# Shaping an antibody around a target's tryptophan

A tryptophan sits on a helix of our target, a putative XRE-family plasmid maintenance system antidote protein from Pantoea, and both chains of the starting antibody Fv reach for it. All structures and binding effects here come from computation rather than measurement.

Target: MLSVTIMKNSGVFMDGRTSPGQFLAYLMAEQDISVELFCRLAGLDNAAVWSLLSDQLPVTQEVADRLGKVFHSPGFWLIRQAMWELKQPAADDLRD

Starting binder: VH: EVTLKESGPALVKPTQTLTLTCTFSGFPISPDNLDAGWIRQPPGKALEWLANIQPFDLKSYNPSLKNRLTISKDTSKNQVVLTMTNMDPVDTATYYCARLWRRTFVVWGQGTMVTVSS VL: DIQMTQSPSSLSASVGDRVTITCLASEDISNKLAWYQQKPGKAPKLLIYAADKLLSGVPSRFSGSGSGTDYTLTISSLQPEDFATYYCQQNHGESFTFGGGTKVEIK

Co-folded model of the target and the binder:
Amino acid sequence: MLSVTIMKNSGVFMDGRTSPGQFLAYLMAEQDISVELFCRLAGLDNAAVWSLLSDQLPVTQEVADRLGKVFHSPGFWLIRQAMWELKQPAADDLRD
Amino acid sequence: EVTLKESGPALVKPTQTLTLTCTFSGFPISPDNLDAGWIRQPPGKALEWLANIQPFDLKSYNPSLKNRLTISKDTSKNQVVLTMTNMDPVDTATYYCARLWRRTFVVWGQGTMVTVSS
Amino acid sequence: DIQMTQSPSSLSASVGDRVTITCLASEDISNKLAWYQQKPGKAPKLLIYAADKLLSGVPSRFSGSGSGTDYTLTISSLQPEDFATYYCQQNHGESFTFGGGTKVEIK
């Protein structure tokens, strides 16, 4: 099992503009953790992980607990979800 | 307004490698803000997904084609690039790039027709 | 790899008709399904995401329903501009799959 100490460089994205999924993708890329490995470490299936990475599975308590096993803590992920919900871009911005 | 435009050769010989580019206008590509993909459509046939690229180079490929496909981005040219090796006449299709939102293709380019013939 | 079976492959209908189109997934896709409209010579256009959520600007006569493996697109009162080909697309997990398409033609 990978240790929490390899996952320390998260401060770059503290302004809440980066979604939980984007931040997860950043952490996985920085630590060279594949989707397959992350599924095993967090105890999440492939579809759930792809949904998280794409912001299509909200970070609930249960999801935060699993993310916190690998990166940071459950509370960290709950706060990031809450901050993201306050600042979510609208679909119309992508079409304009 | 964000628009996408596909470019590449209209005609390719069998066995050659196809390189297509998708140029974004009105949206500067960066490592942390791009979610895009490629889809093709043979004449008169259904849409077929090829590949996606998500922030921090998270990539996914159609499993039946993944040994032939490479998707990448070039932020200096504001482009997403698709490479497909070993082209065959059955690969004749219109190729689209599109921007993803919630894993759906919300903004499409106009498409570029690629014919593969000997 | 998740297979999507779309039916019918084509249908004929009149303006004002109620039209239904179905997609069956080879496994549970947890409402990870989109519907697209494509007119001849044009790129597809997104109508519905997450099985039942209407994209902003899409007319309310379009609706999506279903769950698990069975999904339906309904056009409650067909309009002249709705004659097109419709595709479903699953976006569950790593790979995407489109259905075979349904061509809606004027009767």

Binder residues carry H: (heavy) or L: (light) and are numbered sequentially along each chain; target residues have no prefix. Initially, CDR-H2, CDR-H3 and CDR-L3 surround that tryptophan, Trp50, while CDR-H3 and CDR-L2 meet the target's C-terminal end. Each round mutates the working design, the best binder so far.

## Round 1

Predicted affinity for the target after H:p.Gln54Tyr: improved. This CDR-H2 position trades a hydrogen bond to Ser54 for packing against Trp50. An aromatic ring probably suits the broad indole surface better than an amide does. The tyrosine joins the working design.

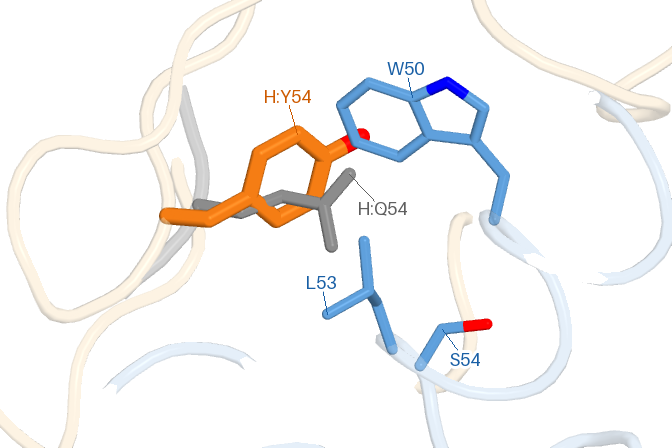
H:p.Gln54Tyr, with the old side chain gray, the new one orange, and target residues Trp50, Leu53 and Ser54 blue. Each close-up shows one of several predicted models, with close polar atoms joined by dashes; only those that persist from model to model count as bonds in the text.

## Round 2

If H:p.Tyr54Gln, L:p.His92Tyr and L:p.Phe96Trp are engineered into this binder, the target is expected to find it a far looser partner. The ring against Trp50 disappears, and CDR-L3 grows at L:92, which touched Ala47, and L:96, which had no consistent contact. No reliable pose emerges to apportion the blame.

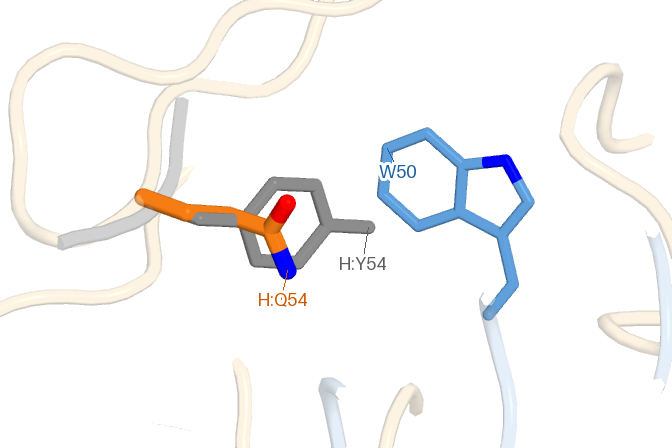
H:p.Tyr54Gln beside Trp50, overlaid on the earlier pose.

## Round 3

For the binder carrying H:p.Pro31Ser and H:p.Trp101Phe, modelled association is about on par with the working design. CDR-H1 loses its proline's contact with Ile6. In CDR-H3, the smaller ring keeps Leu94 and exchanges Ala91 for Asp93 and Arg95. The binder shifts and sheds hydrogen bonds, which the new packing may offset. Neither mutation is kept.

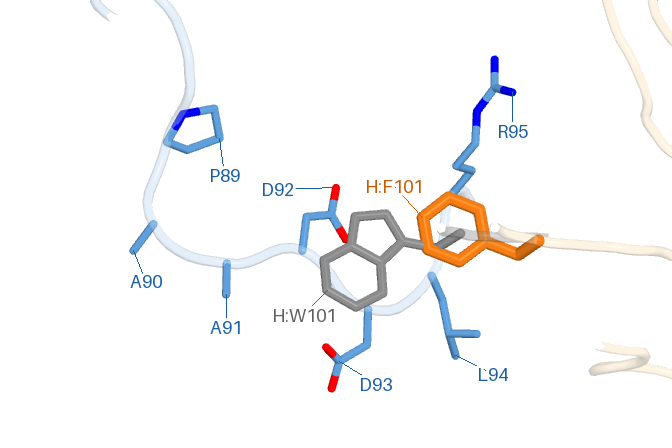
H:p.Trp101Phe near Ala91, Asp93, Leu94 and Arg95.

## Round 4

Per the predictions, H:p.Tyr54Phe appears to be neutral. Phenylalanine still rests against Trp50, suggesting that the ring matters more than the hydroxyl. Tyrosine stays.

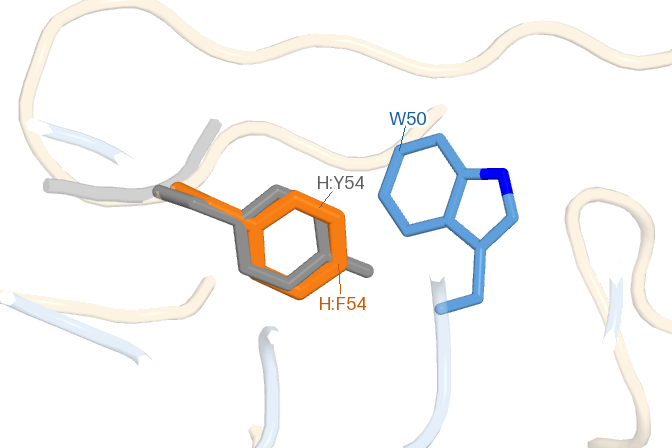
H:p.Tyr54Phe beside Trp50.

## Round 5

The modelled grip of the L:p.Ser56Thr variant neither tightens nor loosens appreciably. The CDR-L2 serine hydrogen-bonds to Asp92 and, through its backbone, to Arg95, whereas threonine makes no lasting contact. Those bonds seem dispensable, though serine remains.

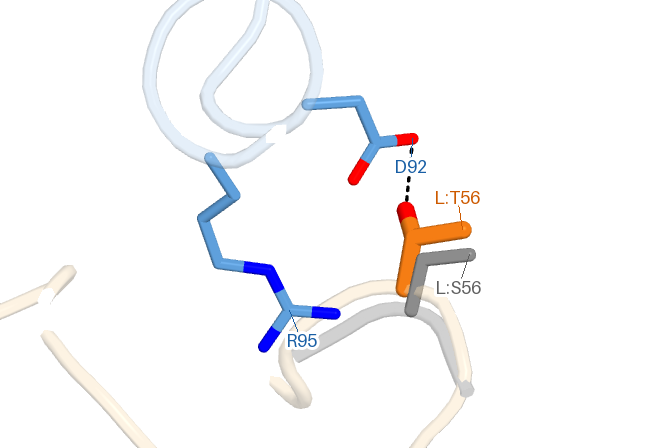
L:p.Ser56Thr with Asp92 and Arg95.

## Round 6

Predicted affinity after H:p.Lys59Met and L:p.Glu94Met: sharply reduced. The CDR-H2 lysine only grazed Trp50, while the CDR-L3 glutamate lay against it and bonded to Asn46 through its backbone. Two charges vanish together, and without a dependable pose the cause stays open.

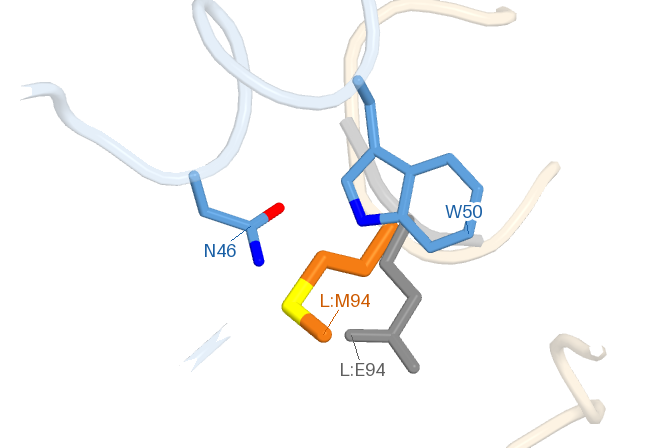
L:p.Glu94Met near Asn46 and Trp50, overlaid on the earlier pose.

## Round 7

If L:p.Lys32Asn is introduced, the target is predicted to find the binder an essentially unchanged partner. The CDR-L1 lysine leaned on Gln56; the shorter asparagine merely brushes it and Ser51. New hydrogen bonds, from H:Arg102 to Gln88 and H:Arg103 to Gln56, may compensate. The mutation is not adopted.

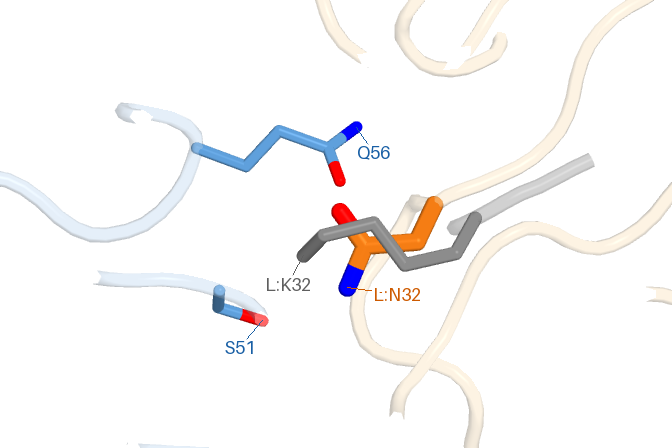
L:p.Lys32Asn with Ser51 and Gln56.

## Round 8

For the binder carrying L:p.Ser56Glu, computed association is strongly disfavored relative to the working design. The bonds to Asp92 and Arg95 go, and the binder moves. Threonine lost those bonds harmlessly, so the likelier problem is a negative charge near Asp92.

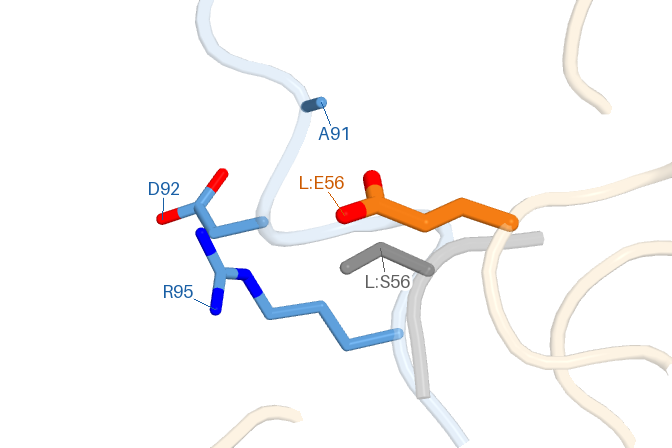
L:p.Ser56Glu near Ala91, Asp92 and Arg95.

## Round 9

Per the predictions, combining H:p.Pro55Ala, L:p.Lys32Leu and L:p.Glu94Trp appears to boost binding. H:Ala55 in CDR-H2 reaches Gln22, where proline had no regular partner. L:Leu32 keeps Gln56 and adds Trp50, while L:Trp94 keeps Trp50 and exchanges the Asn46 bond for packing against Leu2.

The binder resettles, with H:Tyr54 and H:Leu58 leaving Trp50 and CDR-H1 gaining hydrogen bonds to Thr18 and Gln22. Extra hydrophobic contact plausibly helps, though this round cannot single out one mutation. All three carry forward.

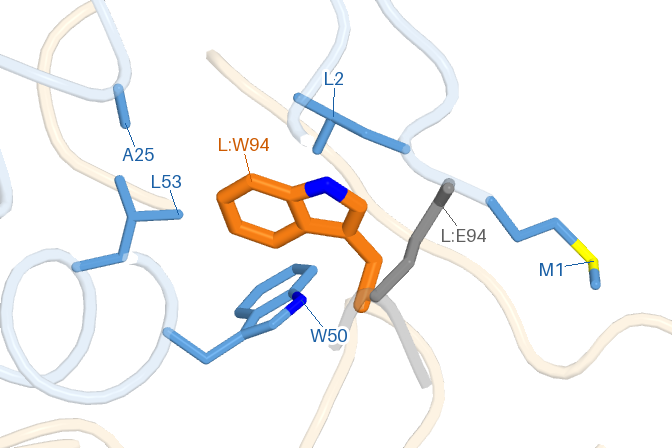
L:p.Glu94Trp near Leu2 and Trp50, with the old binder overlaid on the new pose.

## Round 10

With H:p.Phe56Arg, H:p.Ser60Thr and H:p.Arg102Thr, the modelled grip loosens greatly. H:Phe56 in CDR-H2 nestled among Val12, Thr18, Phe23 and Tyr26; arginine brings a charge against Val12, Phe13 and Tyr26, probably a poor match. H:60 loses its faint touch on the N-terminus, and H:102 in CDR-H3 loses hydrogen bonds to Asp55 and Gln56. Any of these could contribute.

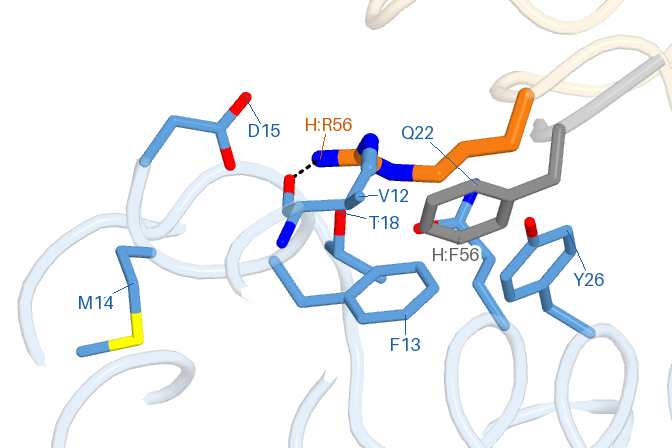
H:p.Phe56Arg among Val12, Phe13, Thr18 and Tyr26.

## Round 11

Predicted affinity after H:p.Pro31Asn, H:p.Lys59Arg and H:p.Arg103Leu: much reduced. Beforehand, H:Pro31 had no stable contact, H:Lys59 paired backbones with Ser3, and H:Arg103 in CDR-H3 touched Trp50 and hydrogen-bonded to Ser54. The variant cannot be placed reliably, so contacts do not explain the drop.

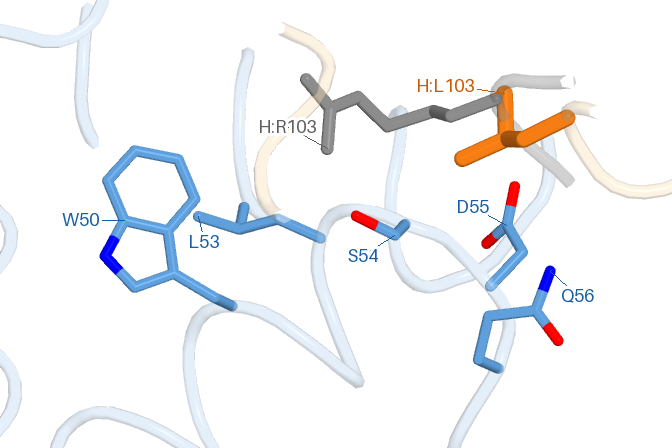
H:p.Arg103Leu near Trp50 and Ser54.

## Round 12

If H:p.Phe56Tyr, H:p.Lys59Tyr and H:p.Arg103Phe are built in, the target is expected to find a much looser partner. A hydroxyl is added at the largely nonpolar Tyr26 patch, and rings replace flexible, charged side chains near Ser3 and Ser54. Crowding is possible, but the pose is too uncertain to tell.

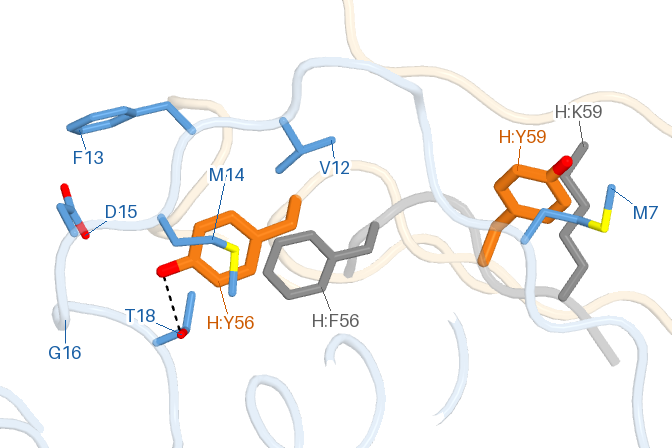
H:p.Phe56Tyr and H:p.Lys59Tyr with Met7, Val12, Phe13 and Thr18.

## Round 13

For the binder carrying L:p.Trp94Glu, computed association is disfavored relative to the working design. The reversion keeps Trp50, gives up Leu2 and restores the Asn46 bond. As the binder shifts, H:Tyr54 regains Trp50, but CDR-H1 loses its bonds to Thr18 and Gln22. Tryptophan seems to support the round 9 arrangement and is retained here.

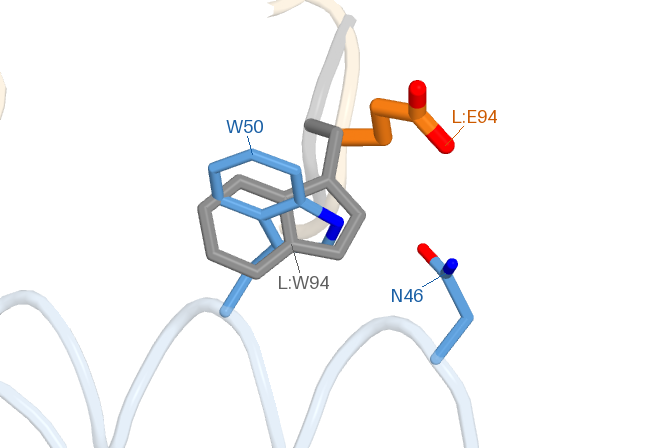
L:p.Trp94Glu near Asn46 and Trp50, with the old binder overlaid on the new pose.

## Round 14

Per the predictions, pairing H:p.Leu58Ile with H:p.Ser60Trp appears to compromise binding severely. Isoleucine keeps Ala25 and Ala29 but swaps Val4 for Tyr26. Tryptophan finds no firm contact where serine skimmed the N-terminus. Contacts with Leu2, Ser3 and Met7 also disappear, suggesting that the reshaped CDR-H2 accommodates that segment poorly.

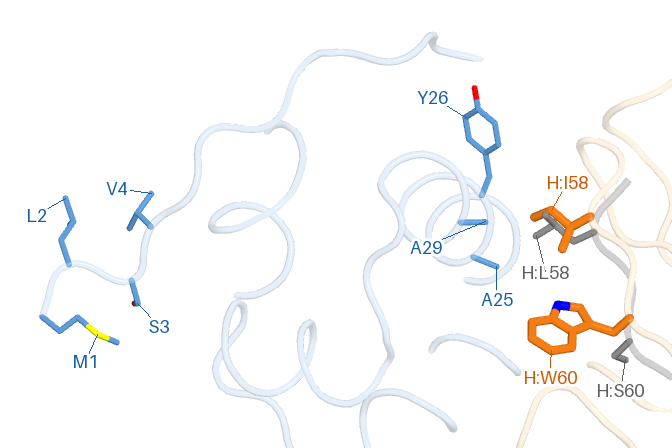
H:p.Leu58Ile and H:p.Ser60Trp with Met1 to Val4, Ala25, Tyr26 and Ala29.

## Round 15

The modelled grip of the H:p.Asp57Ser variant loosens dramatically. The aspartate lay against Met7, and its replacement yields no trustworthy pose. That contact hardly explains so large a loss; perhaps aspartate helps hold CDR-H2 in shape.

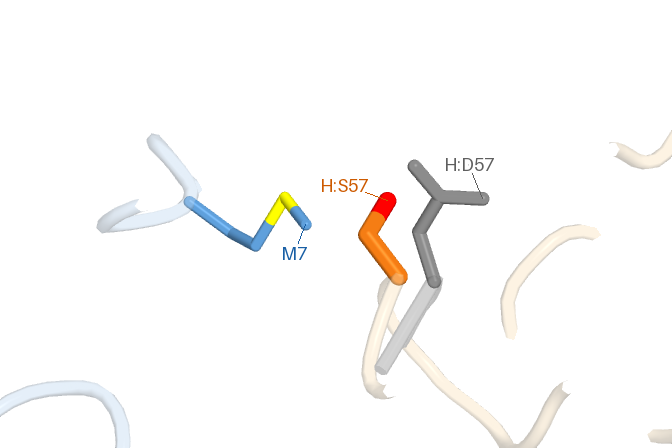
H:p.Asp57Ser beside Met7, overlaid on the earlier pose.

## Round 16

Predicted affinity after H:p.Asp35Leu, H:p.Phe56Ile and H:p.Arg102Trp: greatly reduced. Leucine's side chain cannot reproduce the CDR-H1 aspartate's hydrogen bond to Gln22, isoleucine removes the ring beside Tyr26, and tryptophan replaces the arginine bonded to Asp55's backbone. With no credible pose, these remain joint suspects.

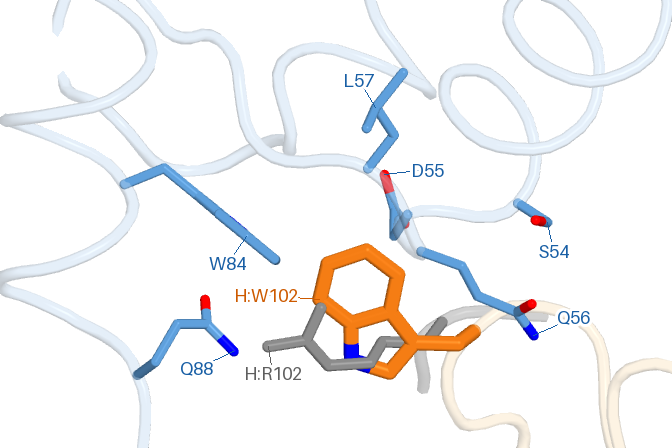
H:p.Arg102Trp near Asp55, Gln56, Trp84 and Gln88.

## Round 17

If H:p.Arg103Gly and L:p.Trp94Glu are engineered in, the target is predicted to find this binder a tighter partner. Glycine surrenders arginine's Trp50 packing and Ser54 hydrogen bond, only skimming Ser54 and Gln56. L:Glu94 keeps Trp50 but not Leu2. The binder repositions, returning H:Tyr54 to Trp50 and H:Phe56 to Ala25.

Since L:p.Trp94Glu alone was unfavorable in round 13, glycine makes the difference in this background, perhaps by relieving crowding or letting CDR-H3 bend differently. Both mutations are kept.

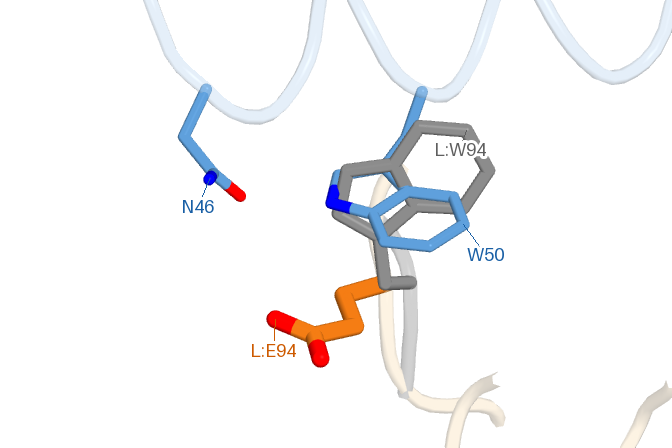
L:p.Trp94Glu with Asn46 and Trp50, the old binder superimposed on the new pose.

## What this target wants

The round 17 design is the best overall: VH: EVTLKESGPALVKPTQTLTLTCTFSGFPISPDNLDAGWIRQPPGKALEWLANIYAFDLKSYNPSLKNRLTISKDTSKNQVVLTMTNMDPVDTATYYCARLWRGTFVVWGQGTMVTVSS VL: DIQMTQSPSSLSASVGDRVTITCLASEDISNLLAWYQQKPGKAPKLLIYAADKLLSGVPSRFSGSGSGTDYTLTISSLQPEDFATYYCQQNHGESFTFGGGTKVEIK

It differs from the start by H:p.Gln54Tyr, H:p.Pro55Ala, H:p.Arg103Gly and L:p.Lys32Leu. It is predicted to bind far better, with moderate confidence in the modelled interface.

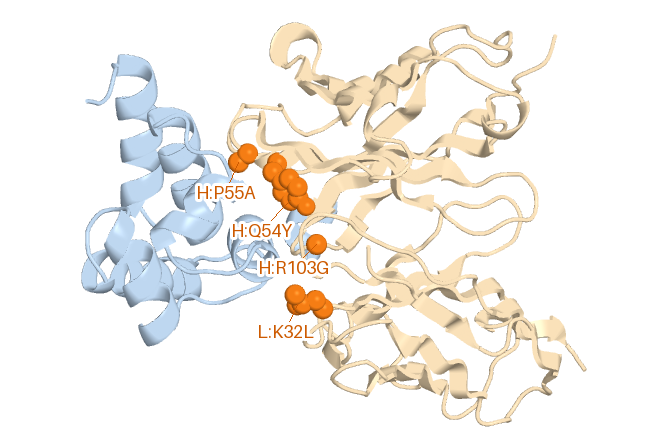
The final complex, with the target pale blue, the binder pale orange, and side chains that differ from the start as orange spheres.

The predictions favor an aromatic ring at H:54 against Trp50, flanked by H:Leu58, H:Ser60 and L:Glu94. Alongside that glutamate they prefer glycine to arginine at H:103; with arginine present, tryptophan does better at L:94.

Elsewhere, the favored design sets aromatic H:Phe56 against Phe13, Ala25 and Tyr26. Hydrophobic H:Trp101, H:Val106, H:Val107 and L:Leu55 cover the stretch from Ala91 to Arg95. Polar side chains supply hydrogen bonds: H:Arg99 to Leu94's backbone, H:Arg102 to Gln88, and L:Asn91 to Gln56.

The predictions also favor keeping aspartate at H:57 and a small, neutral residue rather than glutamate at L:56. Every variant altering H:56, H:58, H:59, H:60 or H:102 fares far worse, so those changes look best avoided, although each was tried only in combination.